Q: The target is a Fur family transcriptional regulator from Sphingobacterium.

Target sequence: MEHMRIALQEDIHRLLQDYCIEQQLQYSRKRHIILDQILLQKDWIDAVDLWISMKRTVSVSCIYQTLRLFVSAGIVEKKMKEDRTKLFRIAIKPD

Starting minibinder sequence: NPFFFYDEDFDEFEQEVIAEVDRYGGRDAIRDLEQFERELERDPRASESARRLIRRFLRALRESQ

Folding the sequences together gives this model.
Amino acid sequence: MEHMRIALQEDIHRLLQDYCIEQQLQYSRKRHIILDQILLQKDWIDAVDLWISMKRTVSVSCIYQTLRLFVSAGIVEKKMKEDRTKLFRIAIKPD
Amino acid sequence: NPFFFYDEDFDEFEQEVIAEVDRYGGRDAIRDLEQFERELERDPRASESARRLIRRFLRALRESQ
């Protein structure tokens, strides 16, 4: 279980790195740690709660911009509640 | 600018809230967001989505202290 999850996380980081190279974007430390944090979530999370879960070590703007990047890369999926709350989760789910 | 709290302007309002929270590293954000909340309460045109966004940020900021 743990070995398989670590291997999946490494694959997802590689997918993001490849996407950033393709789009001529920098793969930053902040984007790496935000990806790590969302990989720890077991269910849908909104951007504000993700930001707080990281103890505010990155700005809330950085969270929103990075989540947009993750959705564009196909690593994260987004849905919207009736009150326009945006929720996010890893698109590739381990069983 | 009060036009930001209508439904058709929600994305712009969201960006203004984000900018306000990031201002000064998030210090004083609670006071500013409480002012936004009071302004939204006084405006009957304010969308429920805008009110809930402000409340979500306030809850999160208060809990993170």

A: Every structure and binding effect discussed here is a computed prediction, and none is measured.

Q: Binder A60, in helix 3, rests against target I52. True or false: the A60Y variant and the starting sequence bind about equally?

A: False; the variant is predicted to bind worse. Y60 reaches target W51 as well as I52, but the binder shifts. Its F10, D11 and E14 lose contacts, while its D9 picks up target K78 and K86. The ring may be too bulky to fit without moving the binder.

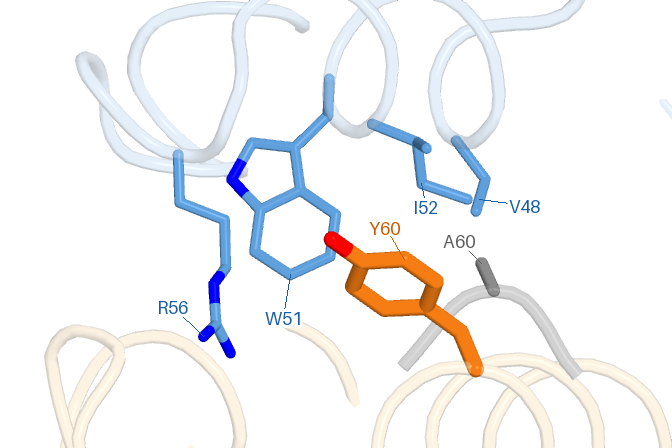
A60Y, with the old side chain gray, the new one orange, and target V48, W51, I52 and R56 blue. Each close-up shows one of several predicted models, with close polar atoms joined by dashes; the text follows the consensus of the predictions, so the two can differ.

Q: I only have budget for improvements. Does R23A with A60I and L61H qualify? Binder R23, in helix 1, has no stable contact, while A60 and L61 touch target I52 and W51, respectively.

A: It doesn't; predicted binding goes down, and no reliable bound arrangement emerges. Polar histidine may suit target W51 less than leucine does, or isoleucine may crowd I52, but the effects can't be separated.

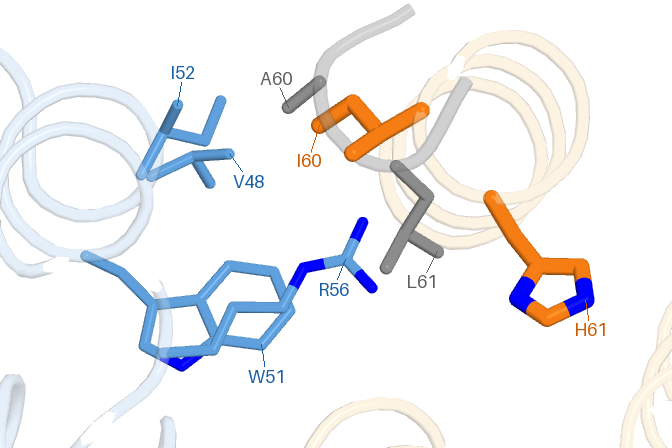
A60I and L61H beside target V48, W51, I52 and R56.

Q: Would E39A, E63A and S64D together hurt the binder's grip? E39 in helix 2 and E63 in helix 3 have no lasting contacts. S64 lies against target I52 and hydrogen-bonds to target R56.

A: No, they are predicted to improve it, and this variant becomes the parent sequence. Binder D64 stays against I52 and forms a salt bridge with target R56. That charge pairing could help, but so could the alanines, which generally favor helices.

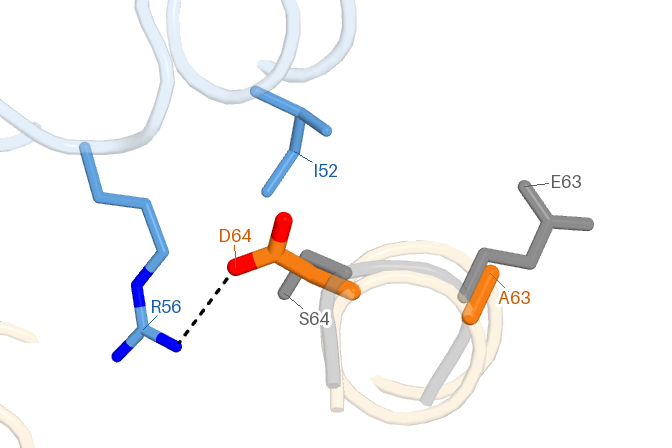
S64D and E63A with target I52 and R56.

Q: Choose beneficial, detrimental or neutral for D22M, R52P and D64Y together. Binder D22, in helix 1, hydrogen-bonds to the backbone of target V60 and S61. In helix 3, R52 and D64 form salt bridges with target D83 and R56, respectively.

A: Detrimental, by prediction. Those polar links give way to simple packing: M22 against target S61, P52 against D83, and Y64 against I52, K55 and R56. Binder D9 also gains contacts as F10, D11 and E14 lose some. The lost bonds probably matter, and proline may distort helix 3.

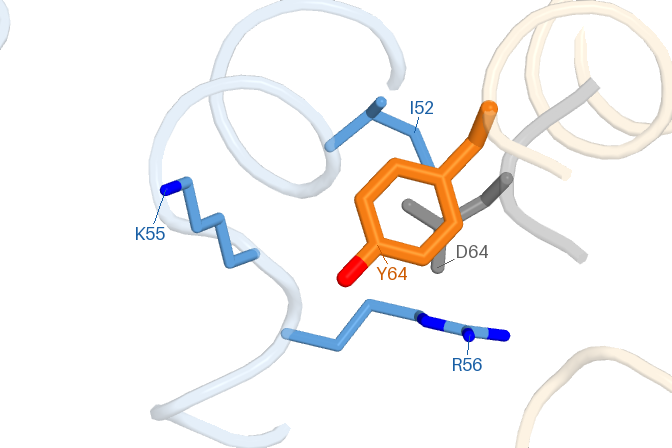
D64Y with target I52, K55 and R56.

Q: Binder loop residue D7 makes a backbone hydrogen bond to target R84. Does the D7Q variant lose affinity?

A: Yes, the predicted loss is large. Q7 keeps that bond, although binder R56 loses a salt bridge to target D83. The local contacts don't explain the drop, but a negative charge may be useful near this basic part of the target.

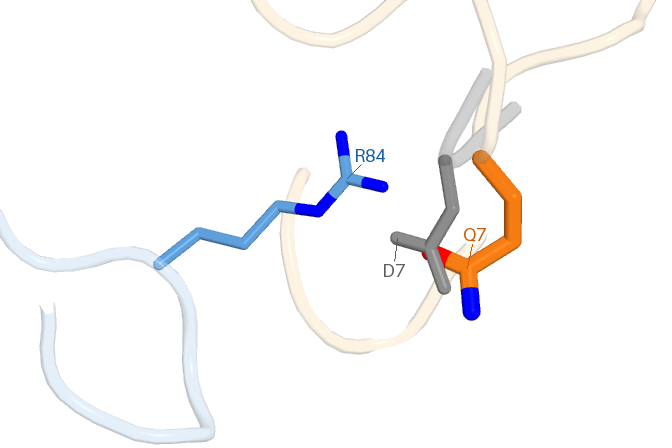
D7Q beside target R84.

Q: Does D22E improve or worsen binding? It lengthens the binder side chain that holds the backbone of target V60 and S61.

A: It worsens predicted binding. E22 keeps those bonds and adds hydrogen bonds to target S59 and S61, but binder V21 loses its packing against target V60. The extra length plausibly buys polar contacts at the expense of the neighboring hydrophobic fit.

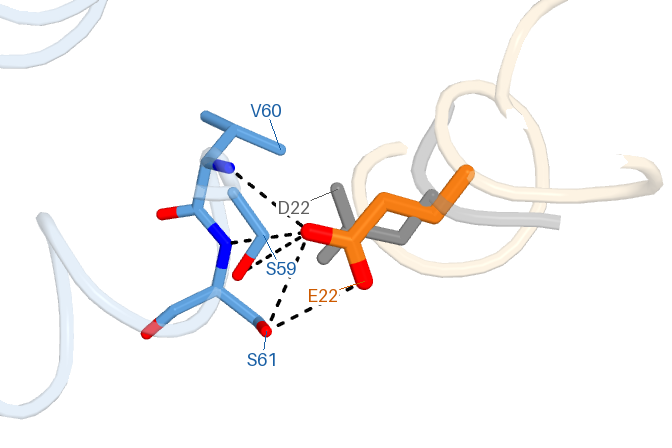
D22E with target S59, V60 and S61.

Q: Binder E14, in helix 1, contacts target Y64 and K86. In helix 3, S49 contacts target D83 and R84, and F57 sits on target V48, W51 and V60. True or false: the E14M, S49R, F57Y variant binds about as well as the parent sequence?

A: False; it is predicted to bind far worse, with no dependable placement on the target. Methionine cannot keep the salt bridge to target K86, arginine is much larger than serine, and tyrosine brings a hydroxyl into a hydrophobic patch. Any of these could contribute.

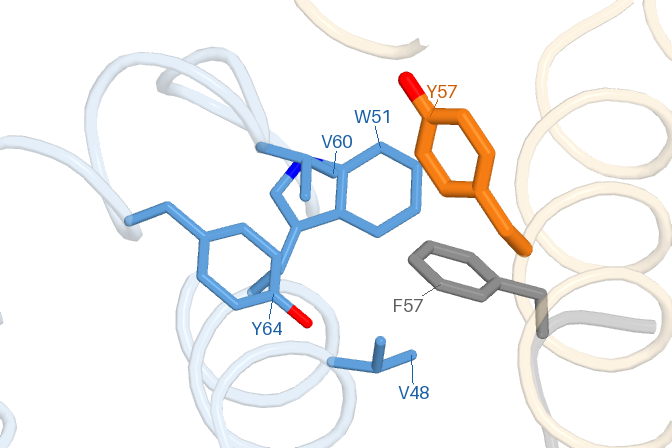
F57Y among target V48, W51, V60 and Y64.

Q: Does E14V with G26D and L61R earn a place in a budget reserved for improvements? Binder E14 pairs with target K86 and touches Y64, loop residue G26 grazes target R56, and L61 leans on target W51.

A: It doesn't; predicted binding falls sharply, and the complex is too uncertain to assign contacts. Possible causes are the loss of E14's polar bonds and the replacement of a hydrophobic leucine with a charged side chain.

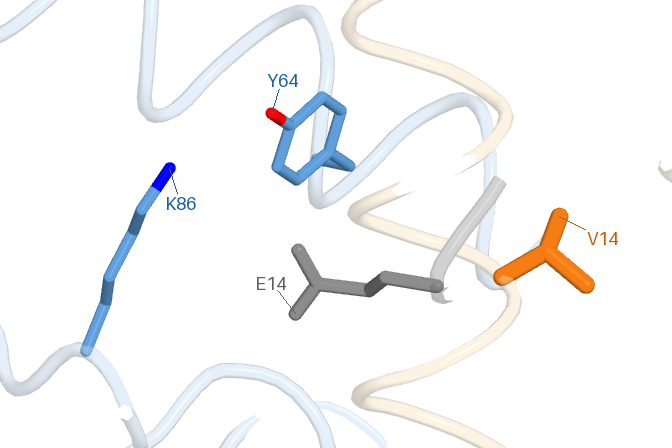
E14V with target Y64 and K86.

Q: Would I18Y, A60W and D64V together weaken the grip? Binder I18, in helix 1, nestles against target V60, S61 and Y64. A60 and D64 share target I52, and D64 also pairs with target R56.

A: Yes, the predicted weakening is severe, and the binder finds no convincing position. Two large rings may overfill the interface, although neither is separated from the valine substitution.

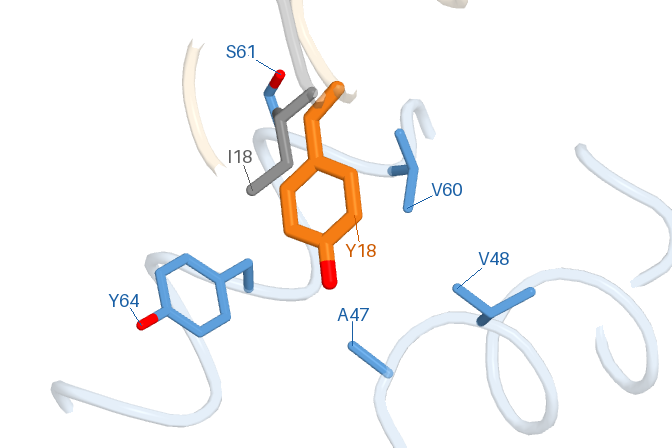
I18Y with target A47, V48, V60, S61 and Y64.

Q: Beneficial, detrimental or neutral: E14D, I18A and D22T together? These helix 1 positions run along target K86, Y64, S61 and V60.

A: Strongly detrimental in the prediction, with no trustworthy bound structure. All three side chains get shorter, so the helix may no longer reach its polar partners or fill the space beside target V60.

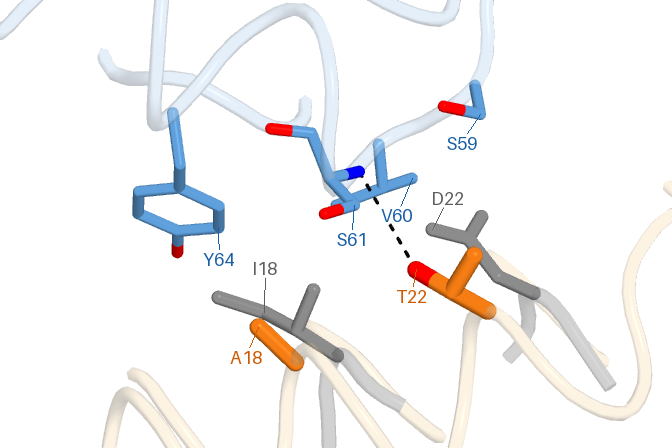
D22T and I18A with target S59, V60, S61 and Y64.

Q: D64S restores the binder's original serine where aspartate touches target I52 and pairs with target R56. Does this variant lose affinity?

A: No, predicted affinity is about the same, and the parent sequence keeps D64. Serine still touches I52 but lacks the salt bridge, which therefore seems dispensable. The earlier gain may owe more to E39A or E63A, though contacts don't show how.

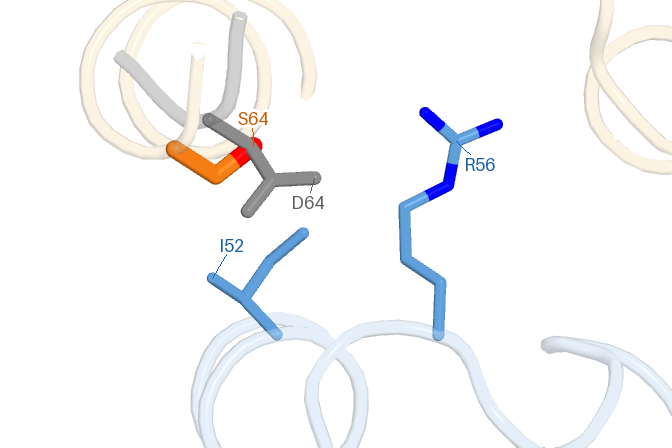
D64S with target I52 and R56.

Q: Can you tell me whether D22N improves or worsens binding? It puts a similarly sized amide in place of the binder carboxylate that holds the backbone of target V60 and S61.

A: It greatly worsens predicted binding, leaving no reliable pose. Those target residues begin a helix, where exposed backbone NH groups generally welcome a negative charge. Aspartate probably combines suitable charge and reach. Charge isn't essential for docking, though, since the variant containing D22M keeps a pose.

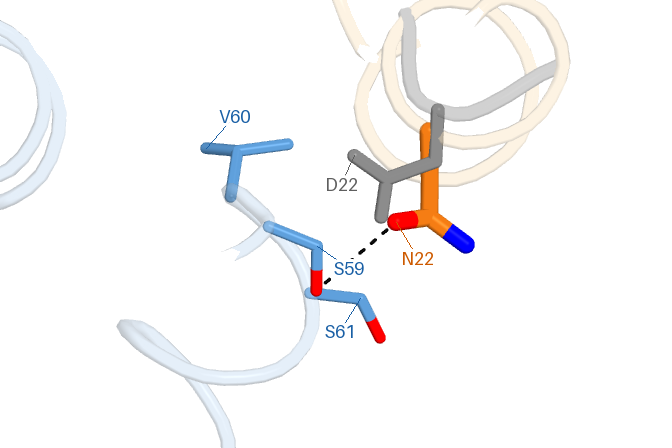
D22N with target S59, V60 and S61.

Q: Binder V21, in helix 1, touches target W51 and V60. True or false: V21I leaves binding about equal?

A: False; modelled binding is worse. I21 touches the same residues, while binder R56 loses its salt bridge to target D83. The site may be too snug for an extra carbon, but the contacts give no clear explanation.

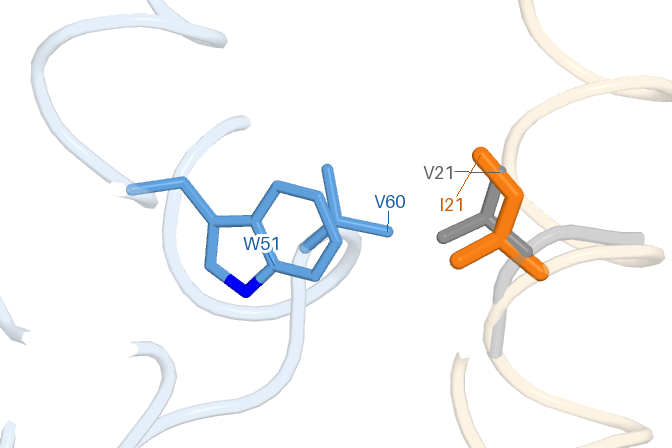
V21I against target W51 and V60.

Q: Does V21L with D22A and F57L qualify as an improvement worth paying for? Binder V21 and F57 both cover target W51 and V60, and D22 bonds to the adjacent target backbone.

A: It doesn't; computed binding drops steeply, and no clear docking arrangement remains. Alanine cannot make aspartate's side-chain hydrogen bonds, and the leucines may match the hydrophobic surface poorly. Each substitution's share is unknown.

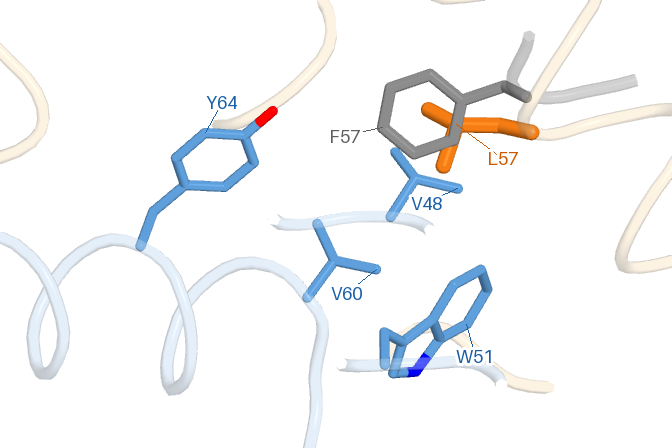
F57L among target V48, W51, V60 and Y64.

Q: Would D7E, I18L and G26D together hurt the grip? Binder D7 bonds through its backbone to target R84, I18 touches target V60, S61 and Y64, and G26 only brushes target R56.

A: No, binding is expected to hold steady, and the parent sequence stays unchanged. E7 and D26 gain salt bridges to target R84 and R56, respectively, while L18 keeps V60 and Y64 but loses S61. Binder R56 moves from target D83 and T85 to V48 and D49. Gains and losses may cancel, or each substitution may matter little.

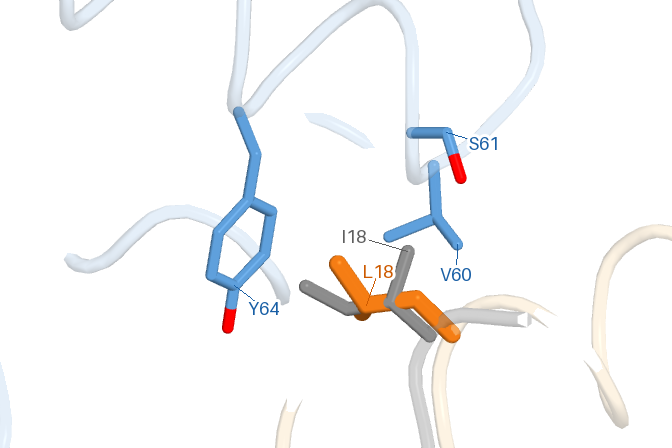
I18L with target V60, S61 and Y64.

Q: Binder R56, in helix 3, forms a salt bridge with target D83 and a hydrogen bond with T85. Is R56L beneficial, detrimental or neutral?

A: Detrimental, as modelled. L56 settles against target V48 and binder R59 pairs with target D49, but binder D64 comes away from target I52. Leucine probably cannot replace arginine's polar bonds in this acidic neighborhood.

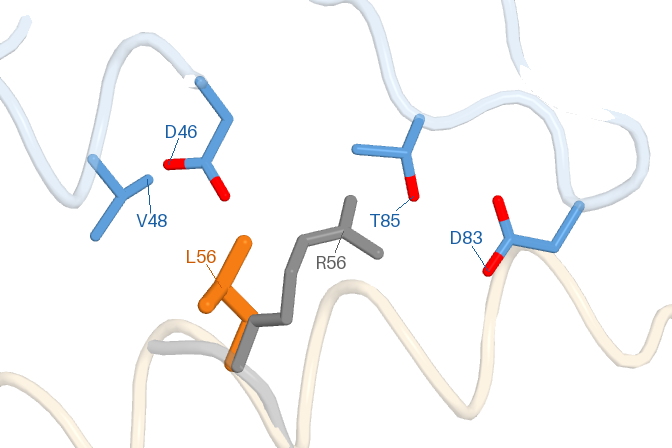
Binder R56L with target D46, V48, D83 and T85.

Q: Binder E8 sits in the loop before helix 1, without a persistent target contact. Does the E8P variant lose affinity?

A: No, it makes a large predicted gain and becomes the parent sequence. P8 lies against target R68, and the binder shifts. Binder F5 meets target Y64 and Q65, and D9 pairs with target K78. Binder F10, D11 and E14 give up links to target R84, K86 and Y64, respectively.

Proline restricts the backbone and may hold the loop in a favorable shape. The D9 salt bridge is unlikely to be the whole reason, since it also appears in variants predicted to bind worse.

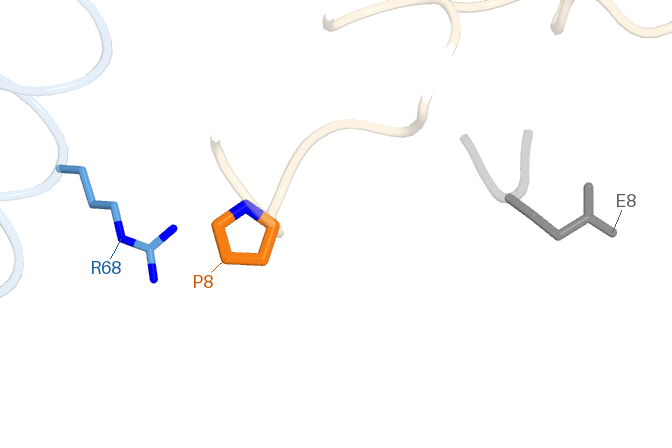
E8P beside target R68, with the old binder laid onto the new pose.

Q: Binder A19, in helix 1, makes no consistent target contact. Does A19S improve or worsen binding?

A: It worsens predicted binding by a wide margin. S19 makes no stable contact either. Binder F5 leaves target Y64 and Q65, and G25 loses a backbone hydrogen bond to target R56, although binder E14 and R56 regain contacts. The effect looks indirect, perhaps because serine supports a helix less well than alanine.

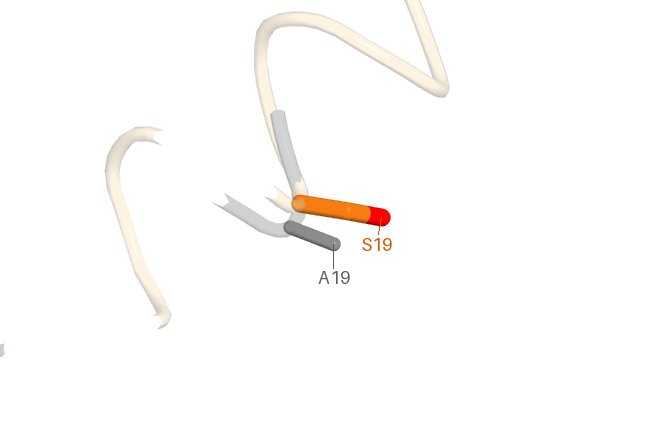
A19S on the binder, with no target residue near enough to draw.

Q: Which sequence comes out best overall?

A: The one carrying E8P, E39A, E63A and S64D, which is predicted to bind far better than the start.

Final sequence: NPFFFYDPDFDEFEQEVIAEVDRYGGRDAIRDLEQFERALERDPRASESARRLIRRFLRALRADQ

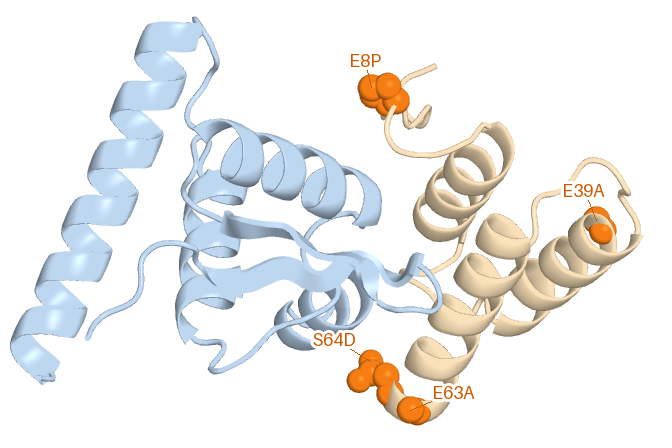
The final complex, with the target pale blue, the binder pale orange, and side chains that differ from the start as orange spheres.

Q: What does this target want from a binder?

A: The predictions favor a closely fitted hydrophobic face, with binder I18, V21, F57, A60 and L61 covering target V48, W51, I52, V60 and Y64. Single substitutions favor valine over isoleucine at position 21 and alanine over tyrosine at 60. Evidence for the others comes from contacts and combined substitutions, one of which tolerates leucine at 18.

Around that face, they favor aspartate at binder position 22 for the backbone of target V60 and S61, and arginine at 56 for target D46 and D49. In the binder loop, they favor proline at 8 and probably an acidic residue at 7, both beside target R68, with F5 and F10 against target Y64 and D9 paired with K78. Binder position 64 accepts aspartate or serine.

They disfavor added bulk in the hydrophobic face, lengthening or neutralizing binder D22, and serine in place of binder A19, even though that position has no stable target contact. Extra hydrogen bonds or salt bridges alone do not ensure better predicted binding.